# Nanobody design against an alphaproteobacterial head decoration protein

## The starting design

The starting design was a 126-residue nanobody (VHH) for which the model found no reliable placement on its target, a head decoration protein from Alphaproteobacteria. All structures and binding outcomes here are in silico predictions, not measurements.

Target sequence: MAQRSRYTPSGRAQASRRADARGKLPVNSVAPAITGTATEGETLSLSTGTWSNTPDAYARIWKRDGVVISGATGATYVLTENDVGAVISGSVKATNLGVSAVANSNVTDEVAAAE

Starting nanobody: QVQLQESGGGLVQAGGSLRLSCAASGNISSFRRLGWYRQAPGKERELVASIGRYGRTLYADSVKGRFTISRDNAKNTVYLQMNSLKPEDTAVYYCAAADPSSPPVYRYDASRMDYWGQGTQVTVSS

The two are predicted to dock like this:
């Protein structure tokens, strides 16, 4: 019957699927980790750690003595003279379809001066 | 055994200066952090100033610009120069050190320090 095809309300089901398609919260099971030599001029790496719910994106922040280092958002960070004597840490924000959680890394030893 | 001994405390008028000294029995160049802490009656022990192996310093906001921490590795001594003293600086001042085996941290609250001196009284009269 052609009359039944005019009543094709797909919007509610689709809207419900779009609202329910929000990502599940990532849960950190292995913390992000900083590796590398804590010496001026050396490069540190920050891993994402391991997360549930298959994150589709990661964002990194690097910190000097707990204070965000402006502009340092990469997977690596090159130590400068401003870092000497400070400890370095970081955090990773994992996102799954717009839902995010943050985990903190280890803290490095105090950064040694270059020779 | 590391031993720390403070000296230089006393009674001083507001606006005056004192220099505290902390003599160590061990090699202070090996400690992760050295610091001065204070405790007023009825309050918890709080960080005043600390200094790391590479000379990086940290001050409590309440003393910044008035107090200076320094160290003399040859004399195994750490100092606190206290200028422009206020009555609210009245407290027992403690020298403390963090062992190099202790984990690094952002701040060296009293709970993170491994060795303590006996303390020296500083009294600032108005």
């Amino acid at each position: 019957m052609a009359q039944r095809s005019r009543y094709t309300p797909s919007g509610r089901a689709q809207a419900s699927r779009r609202a329910d398609a929000r990502g599940k919260l990532p849960v950190n099971s292995v913390a992000p980790a900083i590796t590398g030599t804590a010496t001026e001029g050396e490069t540190l790496s920050l891993s994402t750690g391991t997360w549930s719910n298959t994150p589709d994106a990661y964002a990194r922040i690097w910190k000097r003595d707990g204070v965000v280092i402006s502009g340092a958002t990469g997977a690596t960070y090159v130590l400068t003279e401003n870092d000497v004597g400070a400890v370095i840490s970081g955090s990773v924000k994992a996102t799954n379809l717009g839902v995010s959680a943050v985990a903190n890394s280890n803290v490095t030893d105090e950064v040694a001066a270059a020779e | 055994q590391v031993q720390l001994q403070e000296s230089g405390g006393g009674l001083v008028q507001a606006g005056g200066s004192l220099r505290l000294s902390c003599a160590a029995s061990g090699n202070i160049s090996s400690f992760r952090r050295l610091g001065w802490y204070r405790q007023a009656p009825g309050k918890e022990r709080e960080l005043v100033a600390s200094i790391g192996r590479y000379g990086r310093t940290l001050y409590a906001d309440s003393v910044k610009g008035r107090f200076t921490i320094s160290r003399d590795n040859a004399k195994n001594t750490v100092y606190l120069q206290m200028n422009s003293l206020k009555p609210e600086d009245t407290a027992v001042y403690y020298c403390a050190a963090a062992d190099p085996s202790s984990p690094p941290v952002y701040r060296y609250d009293a709970s993170r320090m491994d060795y303590w001196g006996q303390g020296t009284q500083v009294t600032v009269s108005s």

Residues are numbered sequentially along each chain, not by an antibody scheme. In each round, a script made substitutions in the template, meaning the best design so far, and the variant was compared with that template.

## CDR2 and CDR3

Round 1 made Tyr54Gly in the binder's CDR2, and the variant underperformed in silico. It traded an aromatic ring for a flexible backbone, but neither version docked convincingly, so no lost contact could be identified.

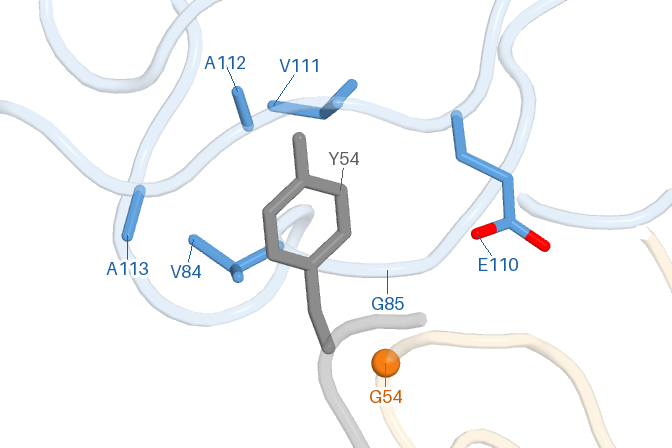
Tyr54Gly near target Val84, Gly85 and Glu110 to Ala113, with the old side chain gray, the new residue orange and target residues blue. Each close-up shows one of several predicted models, with close polar atoms joined by dashes; the discussion ignores those that don't recur across predictions.

Round 2 combined Tyr54Phe + Arg56Gln + Tyr106Phe across CDR2 and CDR3 and was expected to reduce affinity. Two hydroxyls and a positive charge were removed together. The placement stayed uncertain, and no single substitution could be blamed.

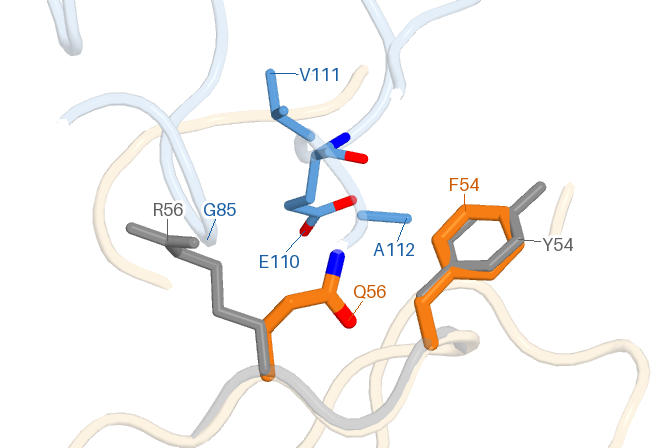
Arg56Gln and Tyr54Phe near target Gly85 and Glu110 to Ala112, with the old binder laid onto the new pose.

In round 3, Arg112Ser in CDR3 left predicted affinity about the same. Replacing the long, charged side chain with a small polar one did not settle the binding mode, and the starting design remained the template.

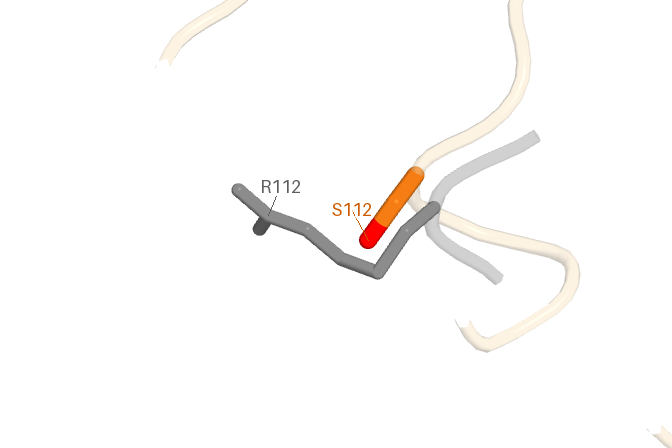
Arg112Ser, with no target residue close enough to be drawn.

Round 4 introduced Arg53Gly in CDR2, which outperformed the template in silico. A defined pose emerged, with the backbone of binder Gly53 hydrogen bonding to target Glu110. Arginine might seem the natural partner for a glutamate, but removing its bulk, or gaining glycine's flexibility, probably let the main chain approach instead. This variant became the template.

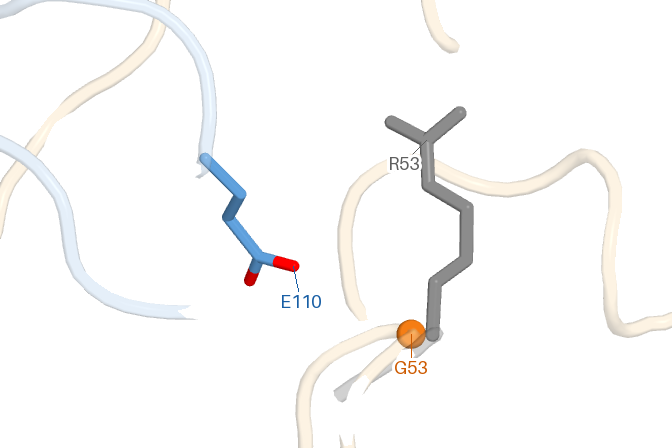
Arg53Gly beside target Glu110.

## CDR3 and the neighbouring loops

Round 5 applied Val105Gly + Tyr106Phe + Arg107Leu in CDR3 and was expected to enhance affinity. Binder Val105 had only grazed target Val87 and Val107, whereas Gly105 made a main-chain hydrogen bond with the backbone of target Asp109. Binder Tyr106 had rested against target Asp65 and bonded to its backbone, while Phe106 lay against target Ile34, Asn106, Val107 and Thr108. Binder Arg107 had lacked a steady partner, but Leu107 paired backbones with target Val107 and leaned on that residue, Thr108 and Asp109.

The pose shifted as well. Binder Arg33 moved its salt bridge from target Glu110 to Asp109, and binder Arg32 lost its bridge to that aspartate. Binder Tyr54 left target Ala112 and gained a backbone hydrogen bond to target Glu110. Main-chain pairing flanked by nonpolar side chains plausibly suited this stretch of the target, although the credit could not be divided. All three substitutions were carried forward.

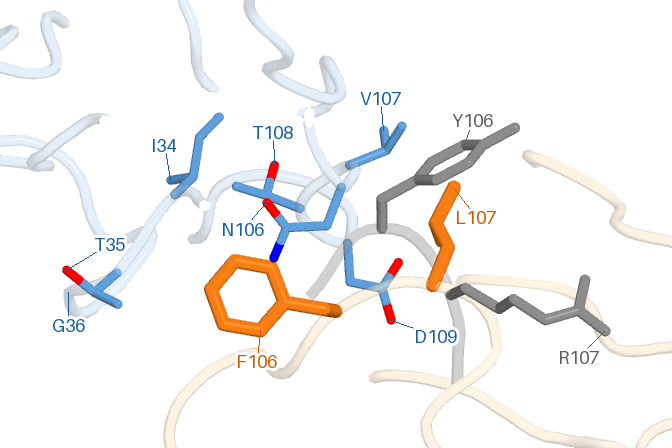
Tyr106Phe and Arg107Leu near target Ile34 to Gly36 and Asn106 to Asp109, with the old binder laid onto the new pose.

With Arg33Tyr in CDR1, round 6 underperformed in silico. The tyrosine still touched target Asp109 and hydrogen bonded to the backbone of target Glu110, but could not reproduce the arginine's salt bridge. Binder Arg112 picked up a bridge to that aspartate, while binder Gly55 lost its hydrogen bond to target Glu110. The result suggested that a positive charge was useful specifically at position 33.

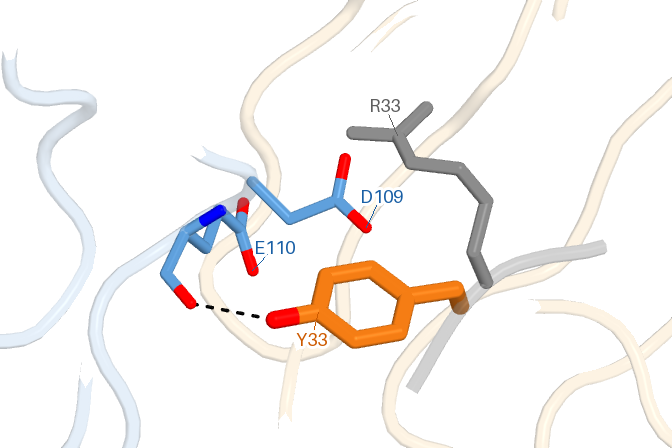
Arg33Tyr beside target Asp109 and Glu110.

Round 7 tested Gly53Arg + Pro104Ser + Phe106Tyr in CDR2 and CDR3, and was expected to reduce affinity sharply. No dependable pose remained. In the template, binder Gly53 had bonded to target Glu110, Pro104 had rested on target Ala38 and Ala112, and Phe106 had covered the patch around target Ile34. All three positions became more polar at once, so their effects could not be separated here.

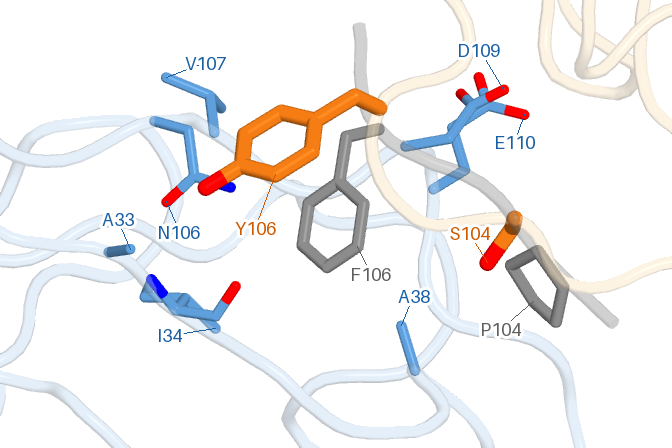
Phe106Tyr and Pro104Ser near target Ile34, Ala38, Val107 and Asp109, with the variant laid onto the earlier design's pose.

Round 8 made Phe106Tyr alone, and it underperformed by a wide margin in silico. One added hydroxyl was enough to leave the docking unresolved. The ring's site against target Ile34, Asn106, Val107 and Thr108 probably offered that group too little room or no hydrogen-bonding partner. This substitution could by itself have accounted for round 7.

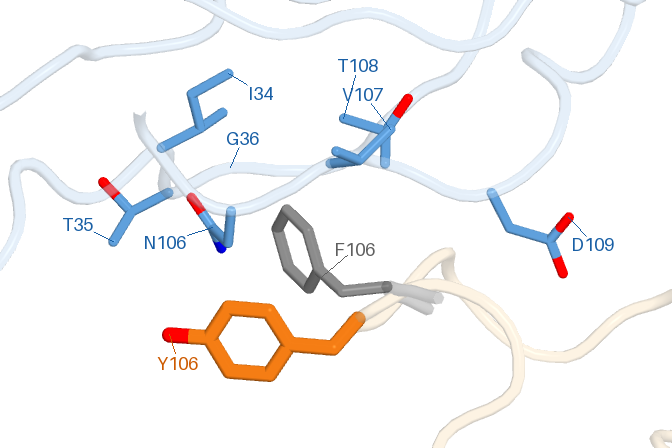
Phe106Tyr near target Ile34 to Gly36 and Asn106 to Asp109, with the variant laid onto the earlier design's pose.

In round 9, Gly52Leu + Phe106Gly + Leu107Phe, spanning CDR2 and CDR3, brought a large predicted reduction in affinity. The model could no longer place the binder reliably. The ring facing target Ile34 was gone, while bulk was added both at binder position 52, which had just brushed target Glu110, and at 107, against target Val107 to Asp109. Lost packing and crowding were both plausible causes.

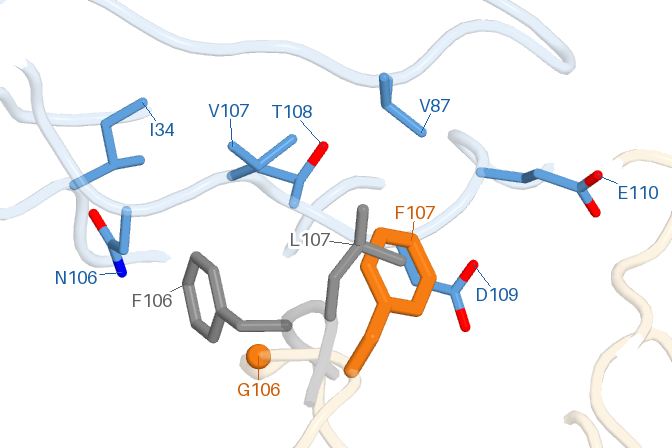
Leu107Phe and Phe106Gly near target Ile34, Val87 and Asn106 to Glu110, with the variant laid onto the earlier design's pose.

Leu107Asn, the CDR3 substitution of round 10, underperformed in silico. Asparagine kept the main-chain pairing with target Val107 and added another hydrogen bond to that backbone, but gave up leucine's packing along target Val107 to Asp109. Binder Gly105 and Phe106 gained backbone bonds to target Asp109, while binder Gly55 and Arg56 lost theirs to target Glu110. The new polar contacts apparently did not make up for the nonpolar surface and the loosened CDR2.

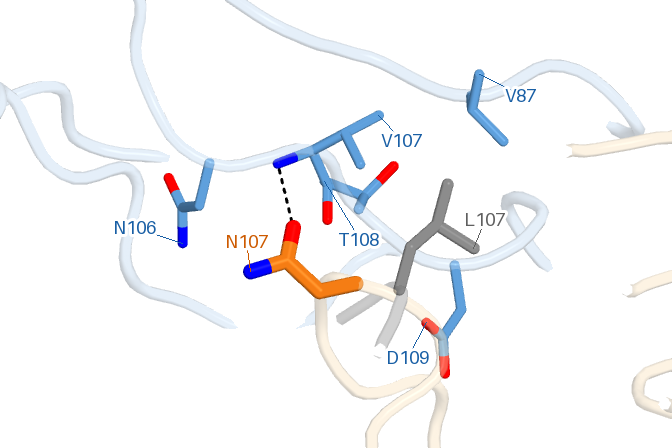
Leu107Asn near target Val87 and Asn106 to Asp109.

## The loops facing the target's acidic residues

Round 11 placed Gly52Glu in CDR2, with little change in expected affinity. Where glycine had scarcely reached target Glu110, the new side chain lay against it, but also came close to the like charge of target Asp109. Binder Arg56 gained a salt bridge to target Glu110, although it and Gly55 lost their backbone bonds there. Gains and losses seemed to cancel, and the template kept glycine.

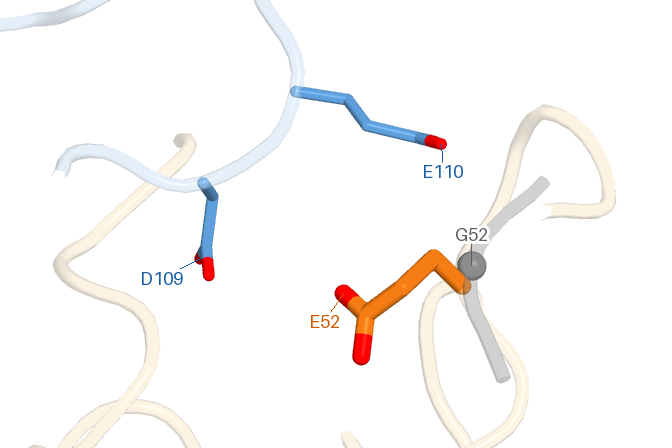
Gly52Glu beside target Asp109 and Glu110.

Round 12 tried Leu107Ser in CDR3, which was expected to reduce affinity greatly. The binding mode became uncertain. Serine was probably too small and polar to replace leucine along target Val107 to Asp109. Together with the asparagine result, this suggested that the side chain mattered as well as the backbone pairing.

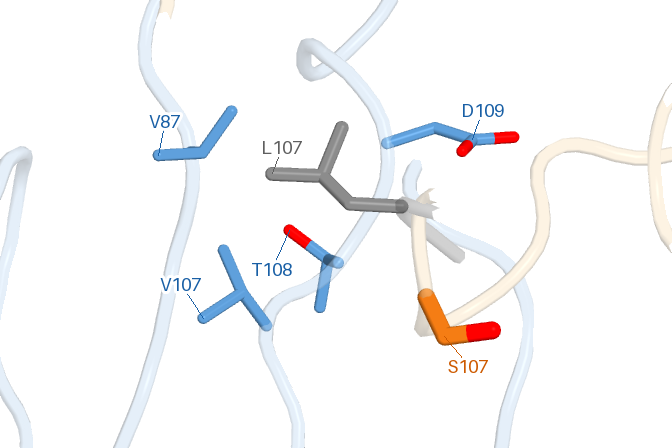
Leu107Ser near target Val87 and Val107 to Asp109.

For round 13, the substitution was Gly52Lys in CDR2, and the variant heavily underperformed in silico. A positive charge near target Asp109 and Glu110 looked complementary, yet no credible pose survived. Since glutamate had been tolerated, simply having a side chain here was not the problem. Lysine's extra length or repulsion from the binder's own arginines may have mattered, but the contacts did not settle this.

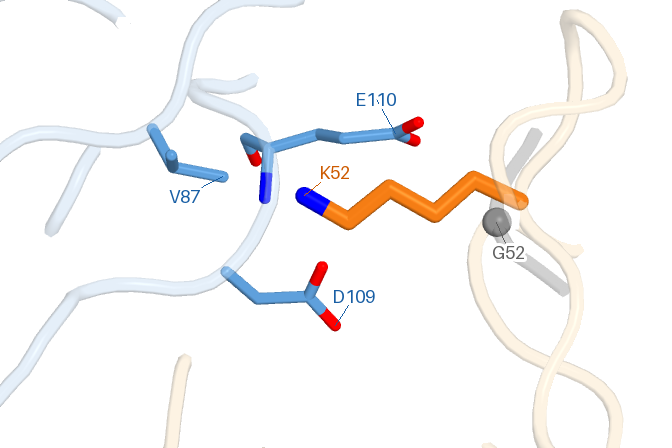
Gly52Lys near target Val87, Asp109 and Glu110, with the variant laid onto the earlier design's pose.

Round 14 changed all three CDRs with Arg32Phe + Gly52Glu + Leu107Phe, and expected affinity fell steeply. The binder lost its defined placement. Its Arg32 had only skimmed target Glu110 and Ala112, whereas its Leu107 had been closely engaged with target Val107 to Asp109. Gly52Glu had been neutral alone, which cast suspicion on the new rings or on the combination. Leu107Phe had also featured in round 9, but was never isolated.

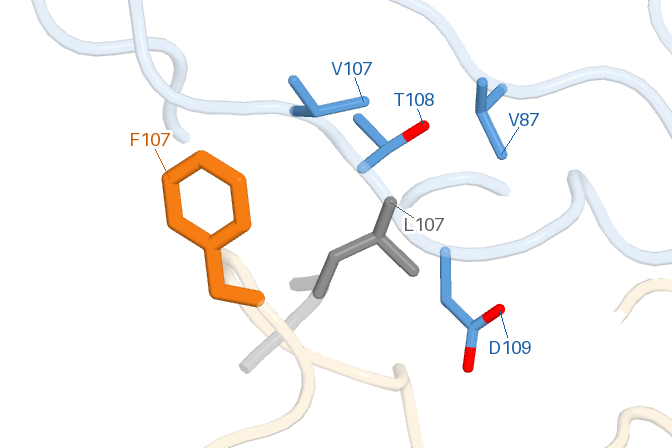
Leu107Phe near target Val87 and Val107 to Asp109, with the variant laid onto the earlier design's pose.

In round 15, Arg33Lys + Tyr54Met + Phe106Ile, one in each CDR, strongly underperformed in silico. Binder Lys33 preserved the salt bridge to target Asp109. Met54 kept its contacts with target Gly85 and Glu110 but missed Val84, and Ile106 retained target Ile34 and Asn106 but not Val107 or Thr108. Binder Pro104 gained a backbone bond with target Ala38, while Gly55 lost its bond to target Glu110. Reduced coverage after removing two aromatic rings was a likely cause, though no substitution could be singled out.

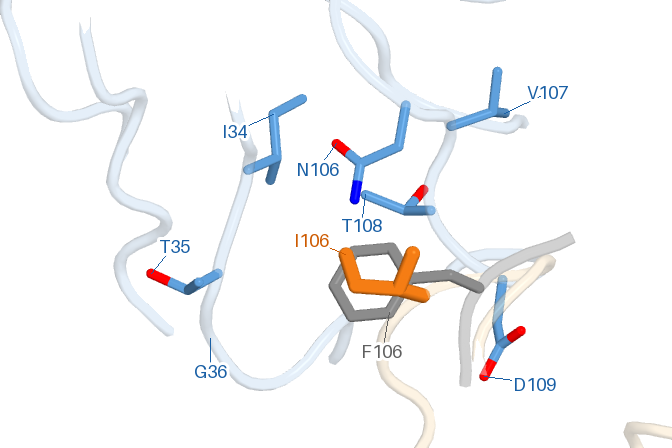
Phe106Ile near target Ile34 to Gly36 and Asn106 to Asp109.

Round 16 put Gly105Lys into CDR3 and was expected to reduce affinity substantially. The glycine had paired backbones with target Asp109, and with lysine the model found no convincing arrangement. Such a close approach may have required glycine's small size or backbone freedom, whatever the attraction between the charges.

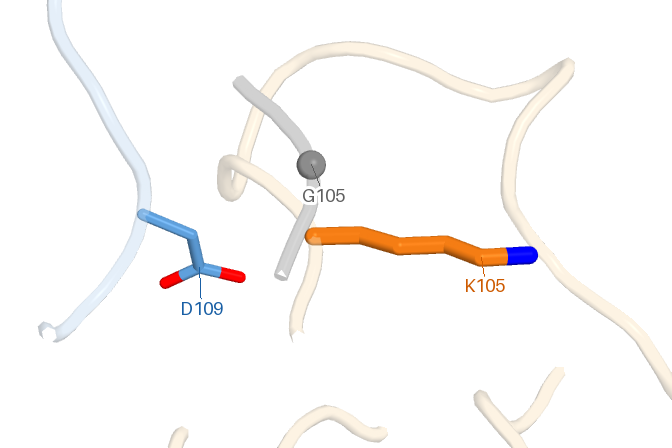
Gly105Lys beside target Asp109, with the variant laid onto the earlier design's pose.

Arg56Tyr in CDR2, tested in round 17, outperformed the template in silico. Like the arginine, the tyrosine lay against target Val87 and Glu110 and bonded to the glutamate through its backbone, but the salt bridge to target Asp65 disappeared. No new contact explained the gain. A rigid ring may have fitted the valine better than a flexible, charged chain did. The variant became the template.

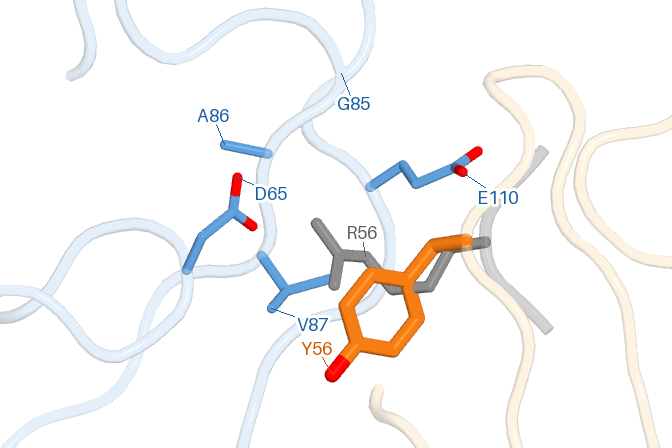
Arg56Tyr near target Asp65, Gly85 to Val87 and Glu110.

Round 18 made Leu107Glu in CDR3, which gave a large drop in predicted affinity. The glutamate made only glancing contact with target Val107 to Asp109, losing both leucine's packing and its main-chain bond with target Val107. A new backbone bond from binder Gly105 to target Asp109 did not compensate. A negative charge was probably a poor match for a site bordered by a valine and an aspartate.

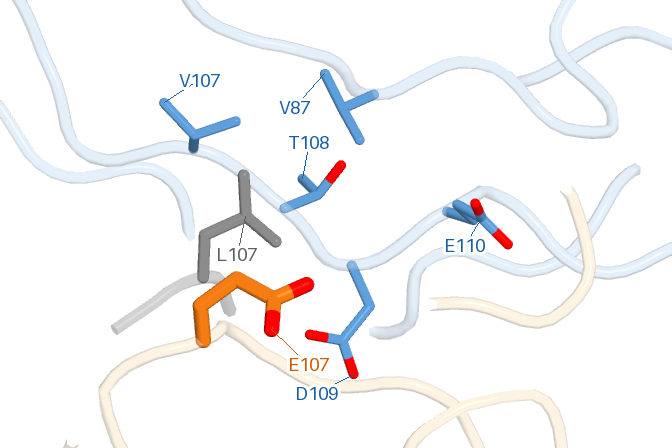
Leu107Glu near target Val87 and Val107 to Glu110.

## The resulting interface

The best design came from round 17 and carried Arg53Gly + Arg56Tyr + Val105Gly + Tyr106Phe + Arg107Leu. It far outperformed the starting design in silico, although its modelled interface was only moderately confident.

Final nanobody: QVQLQESGGGLVQAGGSLRLSCAASGNISSFRRLGWYRQAPGKERELVASIGGYGYTLYADSVKGRFTISRDNAKNTVYLQMNSLKPEDTAVYYCAAADPSSPPGFLYDASRMDYWGQGTQVTVSS

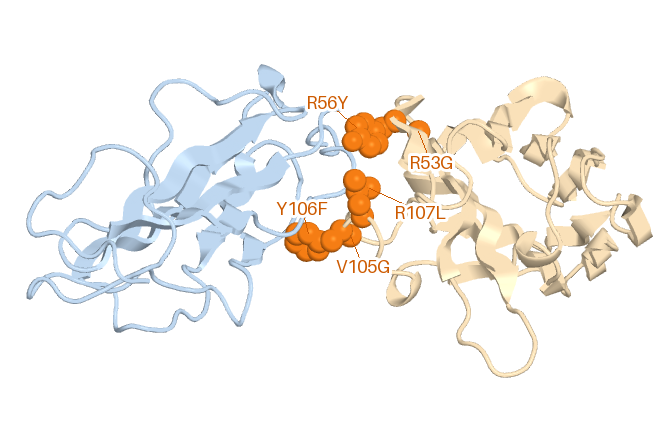
The whole final complex, with the target pale blue, the binder pale orange and the side chains that differ from the start as orange spheres.

The predictions favored a binder that grips the target's Asn106 to Glu110 stretch with main-chain hydrogen bonds and flanks them with nonpolar packing. In CDR2, the backbones of residues 53 to 56 bonded to target Glu110, with glycine preferred at 53 and tyrosines at 54 and 56 covering target Val84, Gly85 and Val87. In CDR3, the favored residues were Gly105 against target Asp109, Phe106 on the patch including target Ile34, Thr35 and Val107, and Leu107 alongside target Val107. Binder Pro104 rested on target Ala38 and Ala112 but was never varied alone. Binder Arg33 supplied the salt bridge to target Asp109.

The predictions disfavored a ring hydroxyl at binder position 106, polar or acidic side chains at 107, and tyrosine in place of the charge at 33. They also argued against adding positive charge merely because the target site is acidic: lysine at binder position 52 or 105 cost the pose, and replacing the arginines at 53 and 56 improved predicted affinity.